The target was a phage tail protein from Rhodospirillales.

Target sequence: MAKPIGGTCYFKVDGVQLELASDDVTIDIQATEKKGVVAGYYTESDCIPSIEGEFVVPRSFPMQKILRMDNGTITVELKSGLTASLSGAYLADRAPVEGGKGTIKMKFEGTRGEWL

Starting minibinder: SPREEEIARLRHKVANLKRAPVNYKNYIELFKKTGNQMVPELIRQKADVEIELAEVERELAEAES

Co-folded model of the target and the binder:
């Protein structure tokens, strides 16, 4: 199994850099699912574009912005040079998962994802 | 129509505001377990969002009546 040389250079929410606790960022922004249905009609796929990371959450962490966000833009640049963008972004409605040592896994969902 | 546009705007705002209290609750619960000093401020922010949501819900109800 070959992965791009791992890691993330930047994780930004509306231009604000968040501190990643791990270089592993899960990017799931190709949410197209074909069904034998009318074009533009969604039926059995639940592929909401999303980006998930594990973050250090210090006192300066922009918690209010993140928790209230309803149409943000998330930008993730990988060490490979690829950049993912998630538009219409908000924090997914699920229980946060503690990553240990004062870190938190956070999942963001959005309306549109794209590789730049 | 202006009325229909206002109703649509308020419905969108309500839908967006409903996510925040749930997320605040979940993060407050997590941070309480770790003794995180942000808990009092998160509780205050959640209350502020709940007040705002109730206000927008009243506005929506008036616009729809």
């Amino acid at each position: 199994m070959a992965k791009p040389i791992g890691g993330t250079c930047y994780f930004k929410v509306d231009g604000v850099q968040l501190e990643l606790a791990s270089d592993d960022v899960t990017i799931d922004i190709q949410a197209t699912e074909k069904k034998g249905v009318v074009a533009g009609y969604y039926t059995e796929s639940d592929c909401i574009p999303s980006i998930e990371g594990e973050f250090v959450v210090p006192r300066s962490f922009p918690m209010q912005k993140i928790l209230r966000m309803d149409n943000g833009t998330i930008t993730v640049e990988l060490k490979s040079g690829l950049t993912a963008s998630l538009s219409g972004a908000y924090l997914a409605d699920r229980a946060p998962v503690e990553g240990g040592k004062g870190t938190i896994k956070m999942k963001f969902e959005g309306t549109r994802g794209e590789w730049l | 129509s202006p009325r229909e546009e206002e109703i649509a705007r308020l419905r969108h705002k309500v839908a967006n505001l409903k996510r925040a209290p749930v997320n605040y609750k979940n993060y407050i619960e997590l941070f309480k377990k770790t003794g995180n000093q942000m808990v009092p401020e998160l509780i205050r922010q959640k209350a502020d969002v709940e007040i705002e949501l109730a206000e927008v819900e009243r506005e929506l109800a008036e616009a729809e009546s």

Nothing here was measured: the structures and the effects on binding were all computed predictions.

## Step 1: N16H and A20V

Let's begin on the binder's first helix, where N16 rested against target D70 and A20 grazed target L67. Together, these edits were expected to enhance affinity, and the variant became the baseline.

H16 kept the D70 contact and added a hydrogen bond to the backbone of target R68, while V20 packed against that same arginine. Either could have helped by securing this part of the helix.

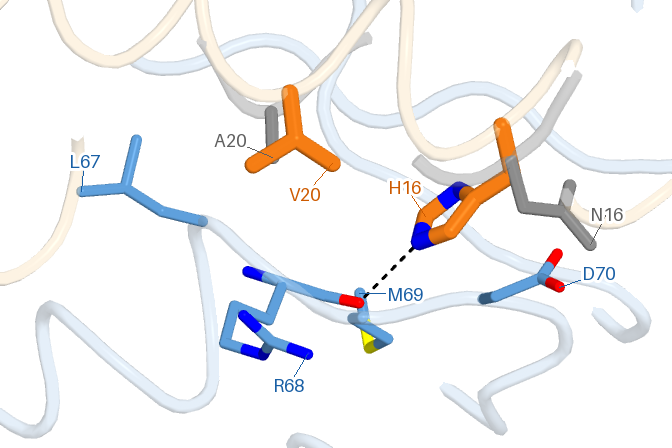
N16H and A20V near target L67, R68 and D70, with old side chains gray, new ones orange and target residues blue. In every panel, a dashed line is a polar contact in that particular model; only those that persist from model to model count as bonds in the text.

## Step 2: N26G, F31P and M38L

Binder N26 touched target A95, F31 lay against target M63 and I104, and M38 also met M63. This combination was predicted to be severely damaging.

No reliable bound arrangement emerged. Glycine and proline both tend to destabilize helices, so helix 1 may have suffered while also losing an aromatic contact.

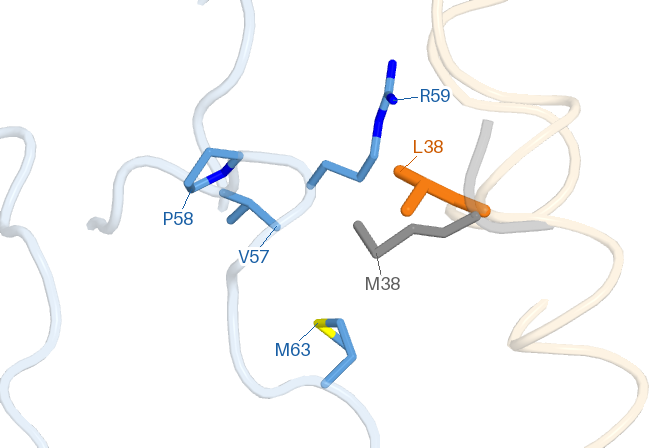
M38L near target R59 and M63, overlaid on the baseline pose.

## Step 3: H12E, Y24T and Y27M

Here binder H12 met target D70, Y24 met target L67, and Y27 reached across target M63, L67, L91, P96 and M106. The edits were expected to reduce affinity sharply.

The binder could not be placed with confidence. Plausibly, losing both rings left a hydrophobic surface poorly covered, and glutamate repelled D70.

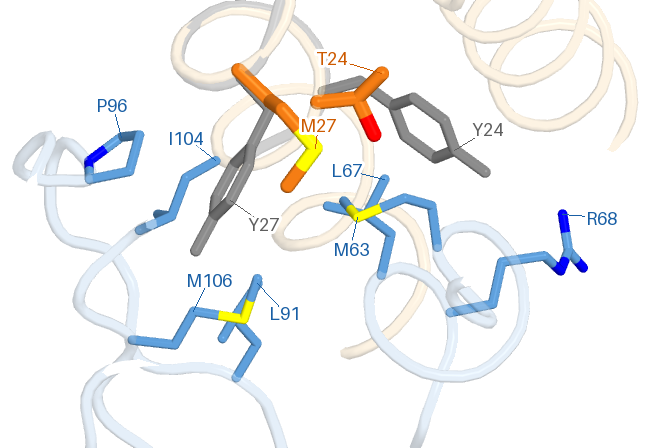
Y27M and Y24T near target L67 and L91, overlaid on the baseline pose.

## Step 4: H16N, Y27L and L30W

This step changed the binder's hydrogen-bonding H16, its broadly packed Y27, and L30, which sat on target P96 and I104. The result was predicted to be damaging.

W30 gained a hydrogen bond to target E98, but N16 lacked the bond to target R68, and L27 reached only target M63 and I104. The losses apparently outweighed the gains.

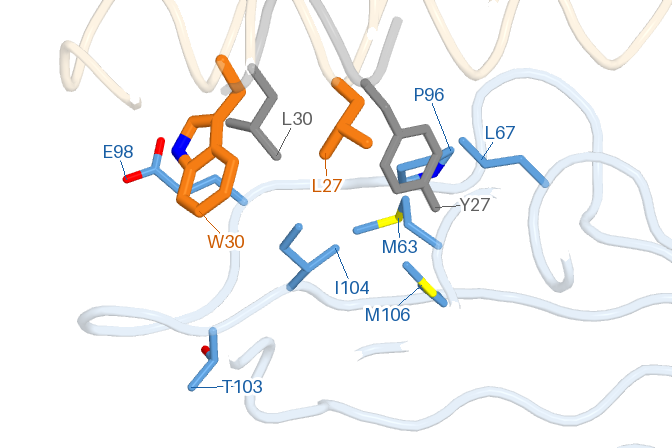
Y27L and L30W near target M63, E98 and I104.

## Step 5: H16Y, V22I and N26D

In the baseline, H16 engaged target R68 and D70, V22 brushed target D93, and N26 touched target A95. Replacing them was expected to reduce affinity greatly.

With no dependable pose, contacts could not explain why. Tyrosine may have been too long to reproduce histidine's hydrogen bond.

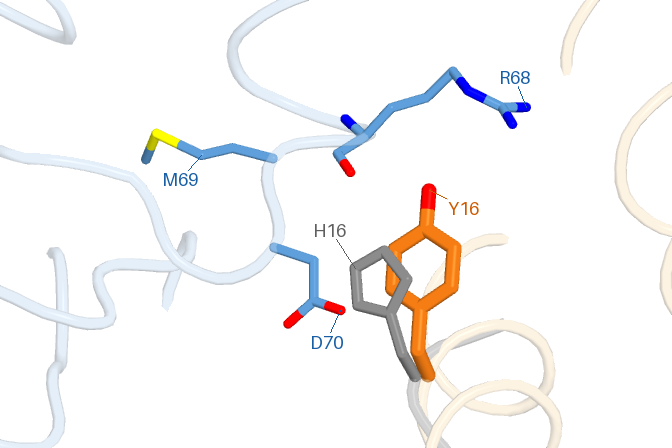
H16Y near target R68 and D70, overlaid on the baseline pose.

## Step 6: Y24I, Y27V and E52D

Both binder tyrosines touched target L67, while E52, on helix 2, formed a salt bridge with target R68. These smaller replacements were predicted to be highly damaging.

Notice what survived: I24 still met L67, and D52 kept the salt bridge. V27, though, touched only target M63 and I104, suggesting that a small hydrophobic side chain could not cover what the ring had.

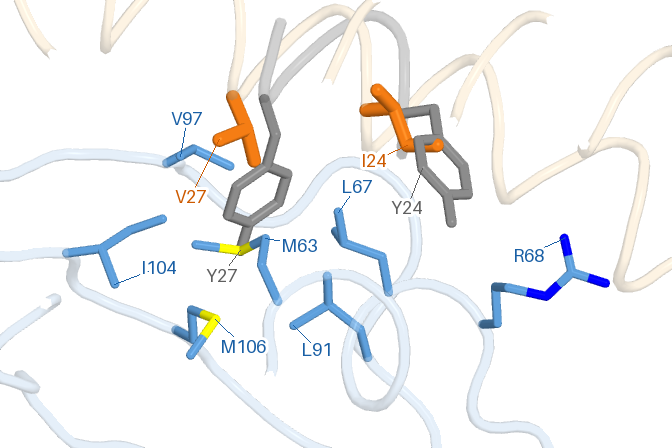
Y27V and Y24I near target M63, L67 and I104.

## Step 7: Y24K, N26Y and E52Y

The three outgoing residues contacted target L67, A95 and R68, respectively. Here the edits were expected to reduce affinity steeply.

The modelled placement was uncertain, but putting a charge beside leucine and removing a salt bridge were both plausible costs.

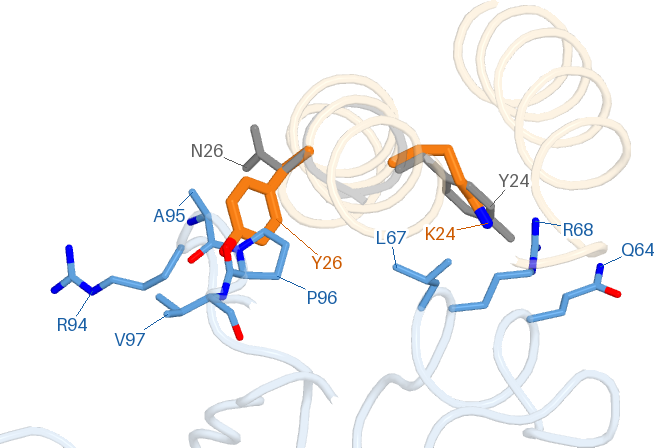
Y24K and N26Y near target L67 and A95, overlaid on the baseline pose.

## Step 8: V20W, Y24A and N36K

Binder V20 leaned on target R68 and Y24 on target L67, while N36, in the loop, skimmed target V57. The prediction was that these edits were very damaging.

No convincing complex formed. Tryptophan might have crowded the interface, and alanine might have left a gap.

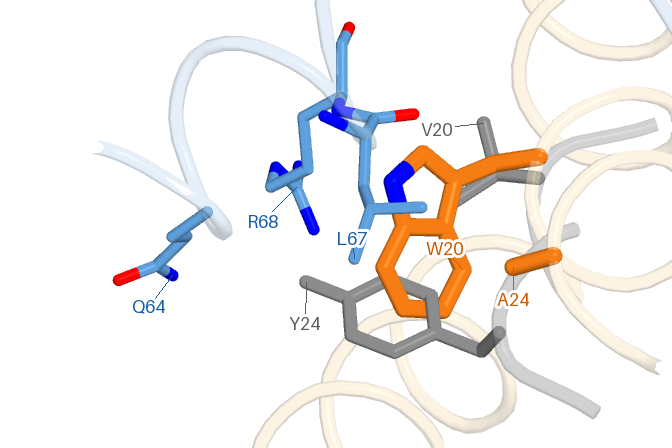
V20W and Y24A near target L67 and R68, overlaid on the baseline pose.

## Step 9: H16N, N23S and N26I

Binder H16 and N23 hydrogen-bonded to the target backbone at R68 and L91, and N26 sat against target A95. This set was expected to reduce affinity.

I26 found target P96, but both backbone bonds disappeared, probably because the shorter side chains could not reach.

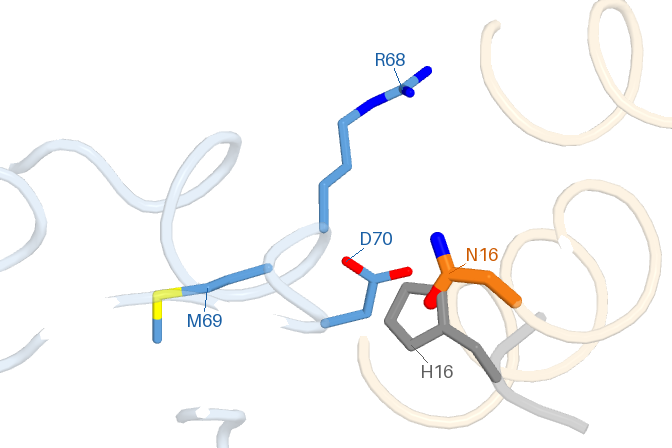
H16N near target R68 and D70.

## Step 10: N23Q, N26Q and Q37G

Again we had binder N23 at target L91 and N26 at target A95, now joined by loop residue Q37, which hydrogen-bonded to target R59. The edits were predicted to be tolerated, with little change, and the baseline stayed.

Q23 bonded to the backbone of target L91 and A92, Q26 met target P96, and G37 lost the R59 bond. Keeping an amide at 23 seemingly preserved its role.

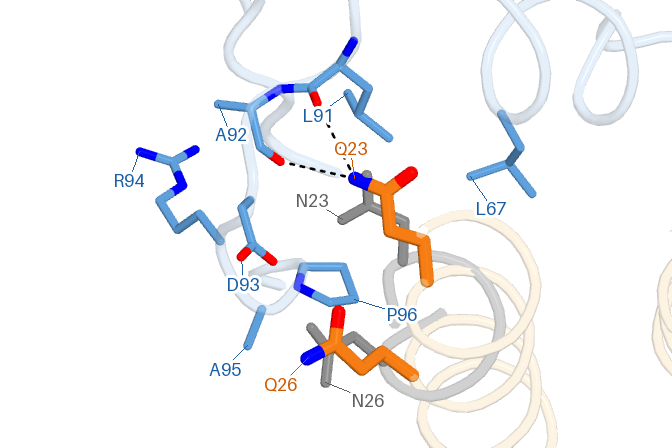
N23Q and N26Q near target L91, A92 and P96.

## Step 11: Y24M, Q37G and E52K

Binder Y24 covered target L67, while Q37 and E52 engaged the target arginines R59 and R68. This trio was predicted to be strongly damaging.

There was no trustworthy pose to inspect. Reversing the charge opposite R68 was one suspect, and losing the tyrosine was another.

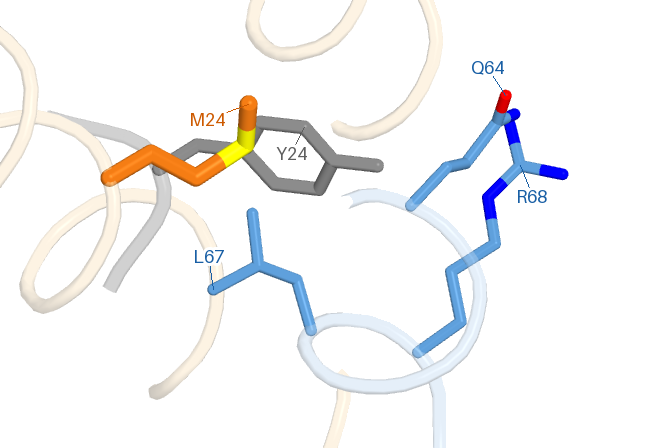
Y24M near target L67 and R68.

## Step 12: T34N, Q37P and E59K

Binder T34 touched target E98, Q37 bonded to target R59, and E59 had no consistent partner. Affinity was expected to stay about level, and the edits were not carried forward.

N34 gained a hydrogen bond to E98, while P37 merely rested on R59, perhaps an even trade.

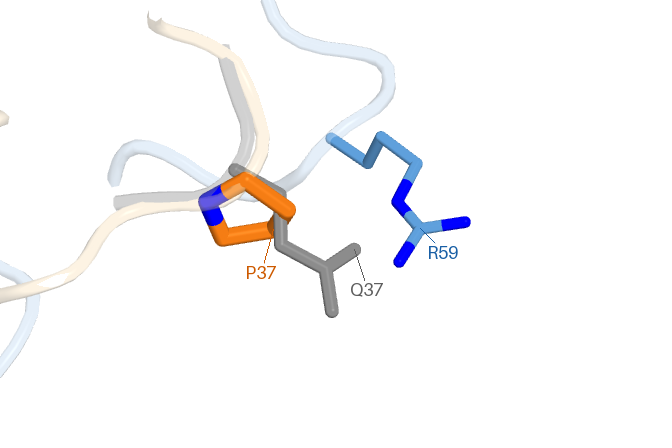
Q37P beside target R59.

## Step 13: V20I and L42K

Binder V20 packed against target R68, and L42, on helix 2, only grazed target M63 and L67. The pair was expected to reduce affinity substantially.

The binder had no clear placement. An extra methyl group may have crowded position 20, or lysine may have been unsuited to its hydrophobic surroundings.

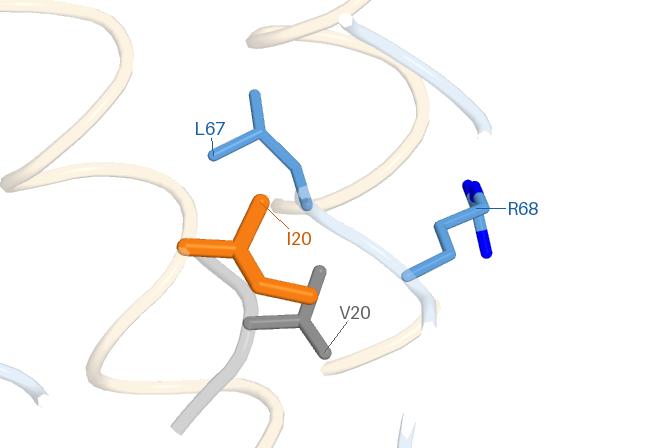
V20I near target L67 and R68.

## Step 14: N26D, L30F and N36D

Binder N26 met target A95, L30 covered target P96 and I104, and N36 brushed target V57. These edits were predicted to be severely damaging.

Neither aspartate made much contact. F30 traded P96 for target V97, and the unedited binder Y27 lost target M63 and P96. The bulkier ring may have disturbed its neighbor's packing.

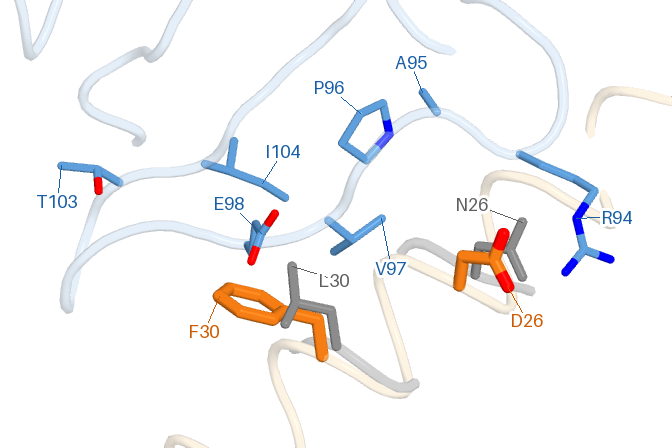
L30F and N26D near target P96, V97 and I104.

## Step 15: N36Q, M38D and S65N

In the binder's loop, N36 hardly reached target V57 and M38 touched target M63, while terminal S65 had no lasting contact. The combination was predicted to be advantageous and became the baseline.

Q36 hydrogen-bonded to the backbone of target V57 and G102, and binder Q37 switched from target R59 to the backbone of P58. D38 gave up M63, and N65 remained unengaged. Glutamine's extra reach was a likely contributor, though it was not tested alone.

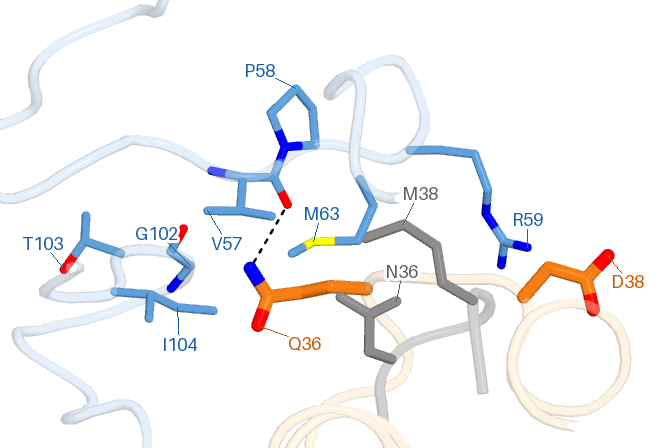
N36Q and M38D near target V57, R59 and G102.

## Step 16: R19K and F31Q

In this baseline, R19 lay against target Y90 and D93, and F31 against target V57, M63 and I104. Changing both was expected to reduce affinity.

K19 kept only glancing contacts, Q31 had no steady ones, and binder Q36 lost both backbone bonds. The phenylalanine may have both covered a hydrophobic patch and positioned the loop.

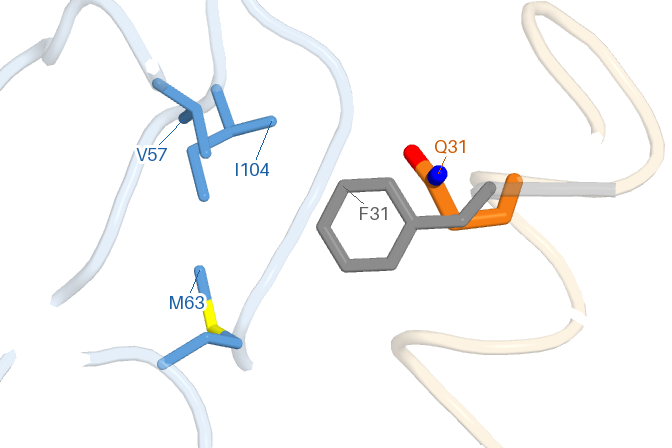
F31Q near target V57, M63 and I104.

## The design and its lessons

The best design came from step 15, carrying N16H, A20V, N36Q, M38D and S65N. Together, these were expected to enhance affinity greatly over the start.

Final sequence: SPREEEIARLRHKVAHLKRVPVNYKNYIELFKKTGQQDVPELIRQKADVEIELAEVERELAEAEN

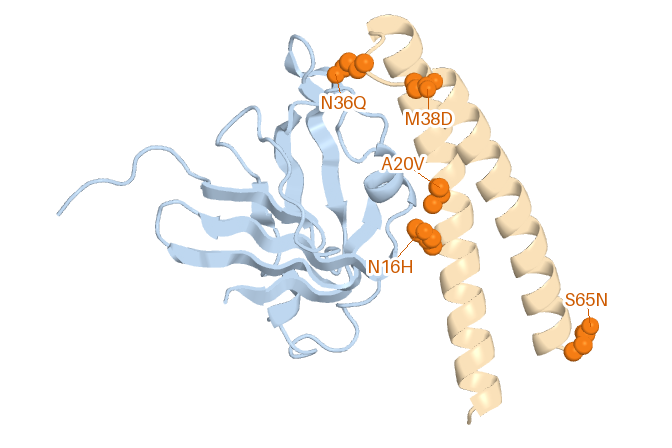
The final complex, with the target pale blue, the binder pale orange and side chains that differ from the start as orange spheres.

So what did this target want? Edits always came in groups, so each preference was an inference. The predictions favored aromatic side chains at binder positions 24, 27 and 31, with leucine at 30, covering the target's hydrophobic surface around M63, L67, P96 and I104.

Around that center, they favored polar side chains able to reach the target backbone: histidine at 16, an amide at 23 and glutamine at 36. A compact valine suited 20, and an acid at 52 complemented target R68, while binder positions 34 and 37 appeared more forgiving.

The things to avoid, by these predictions, were shrinking the aromatics, adding bulk at 20 or 30, putting helix breakers in helix 1, and placing aspartate at 26 or positive charge at 24, 42 or 52.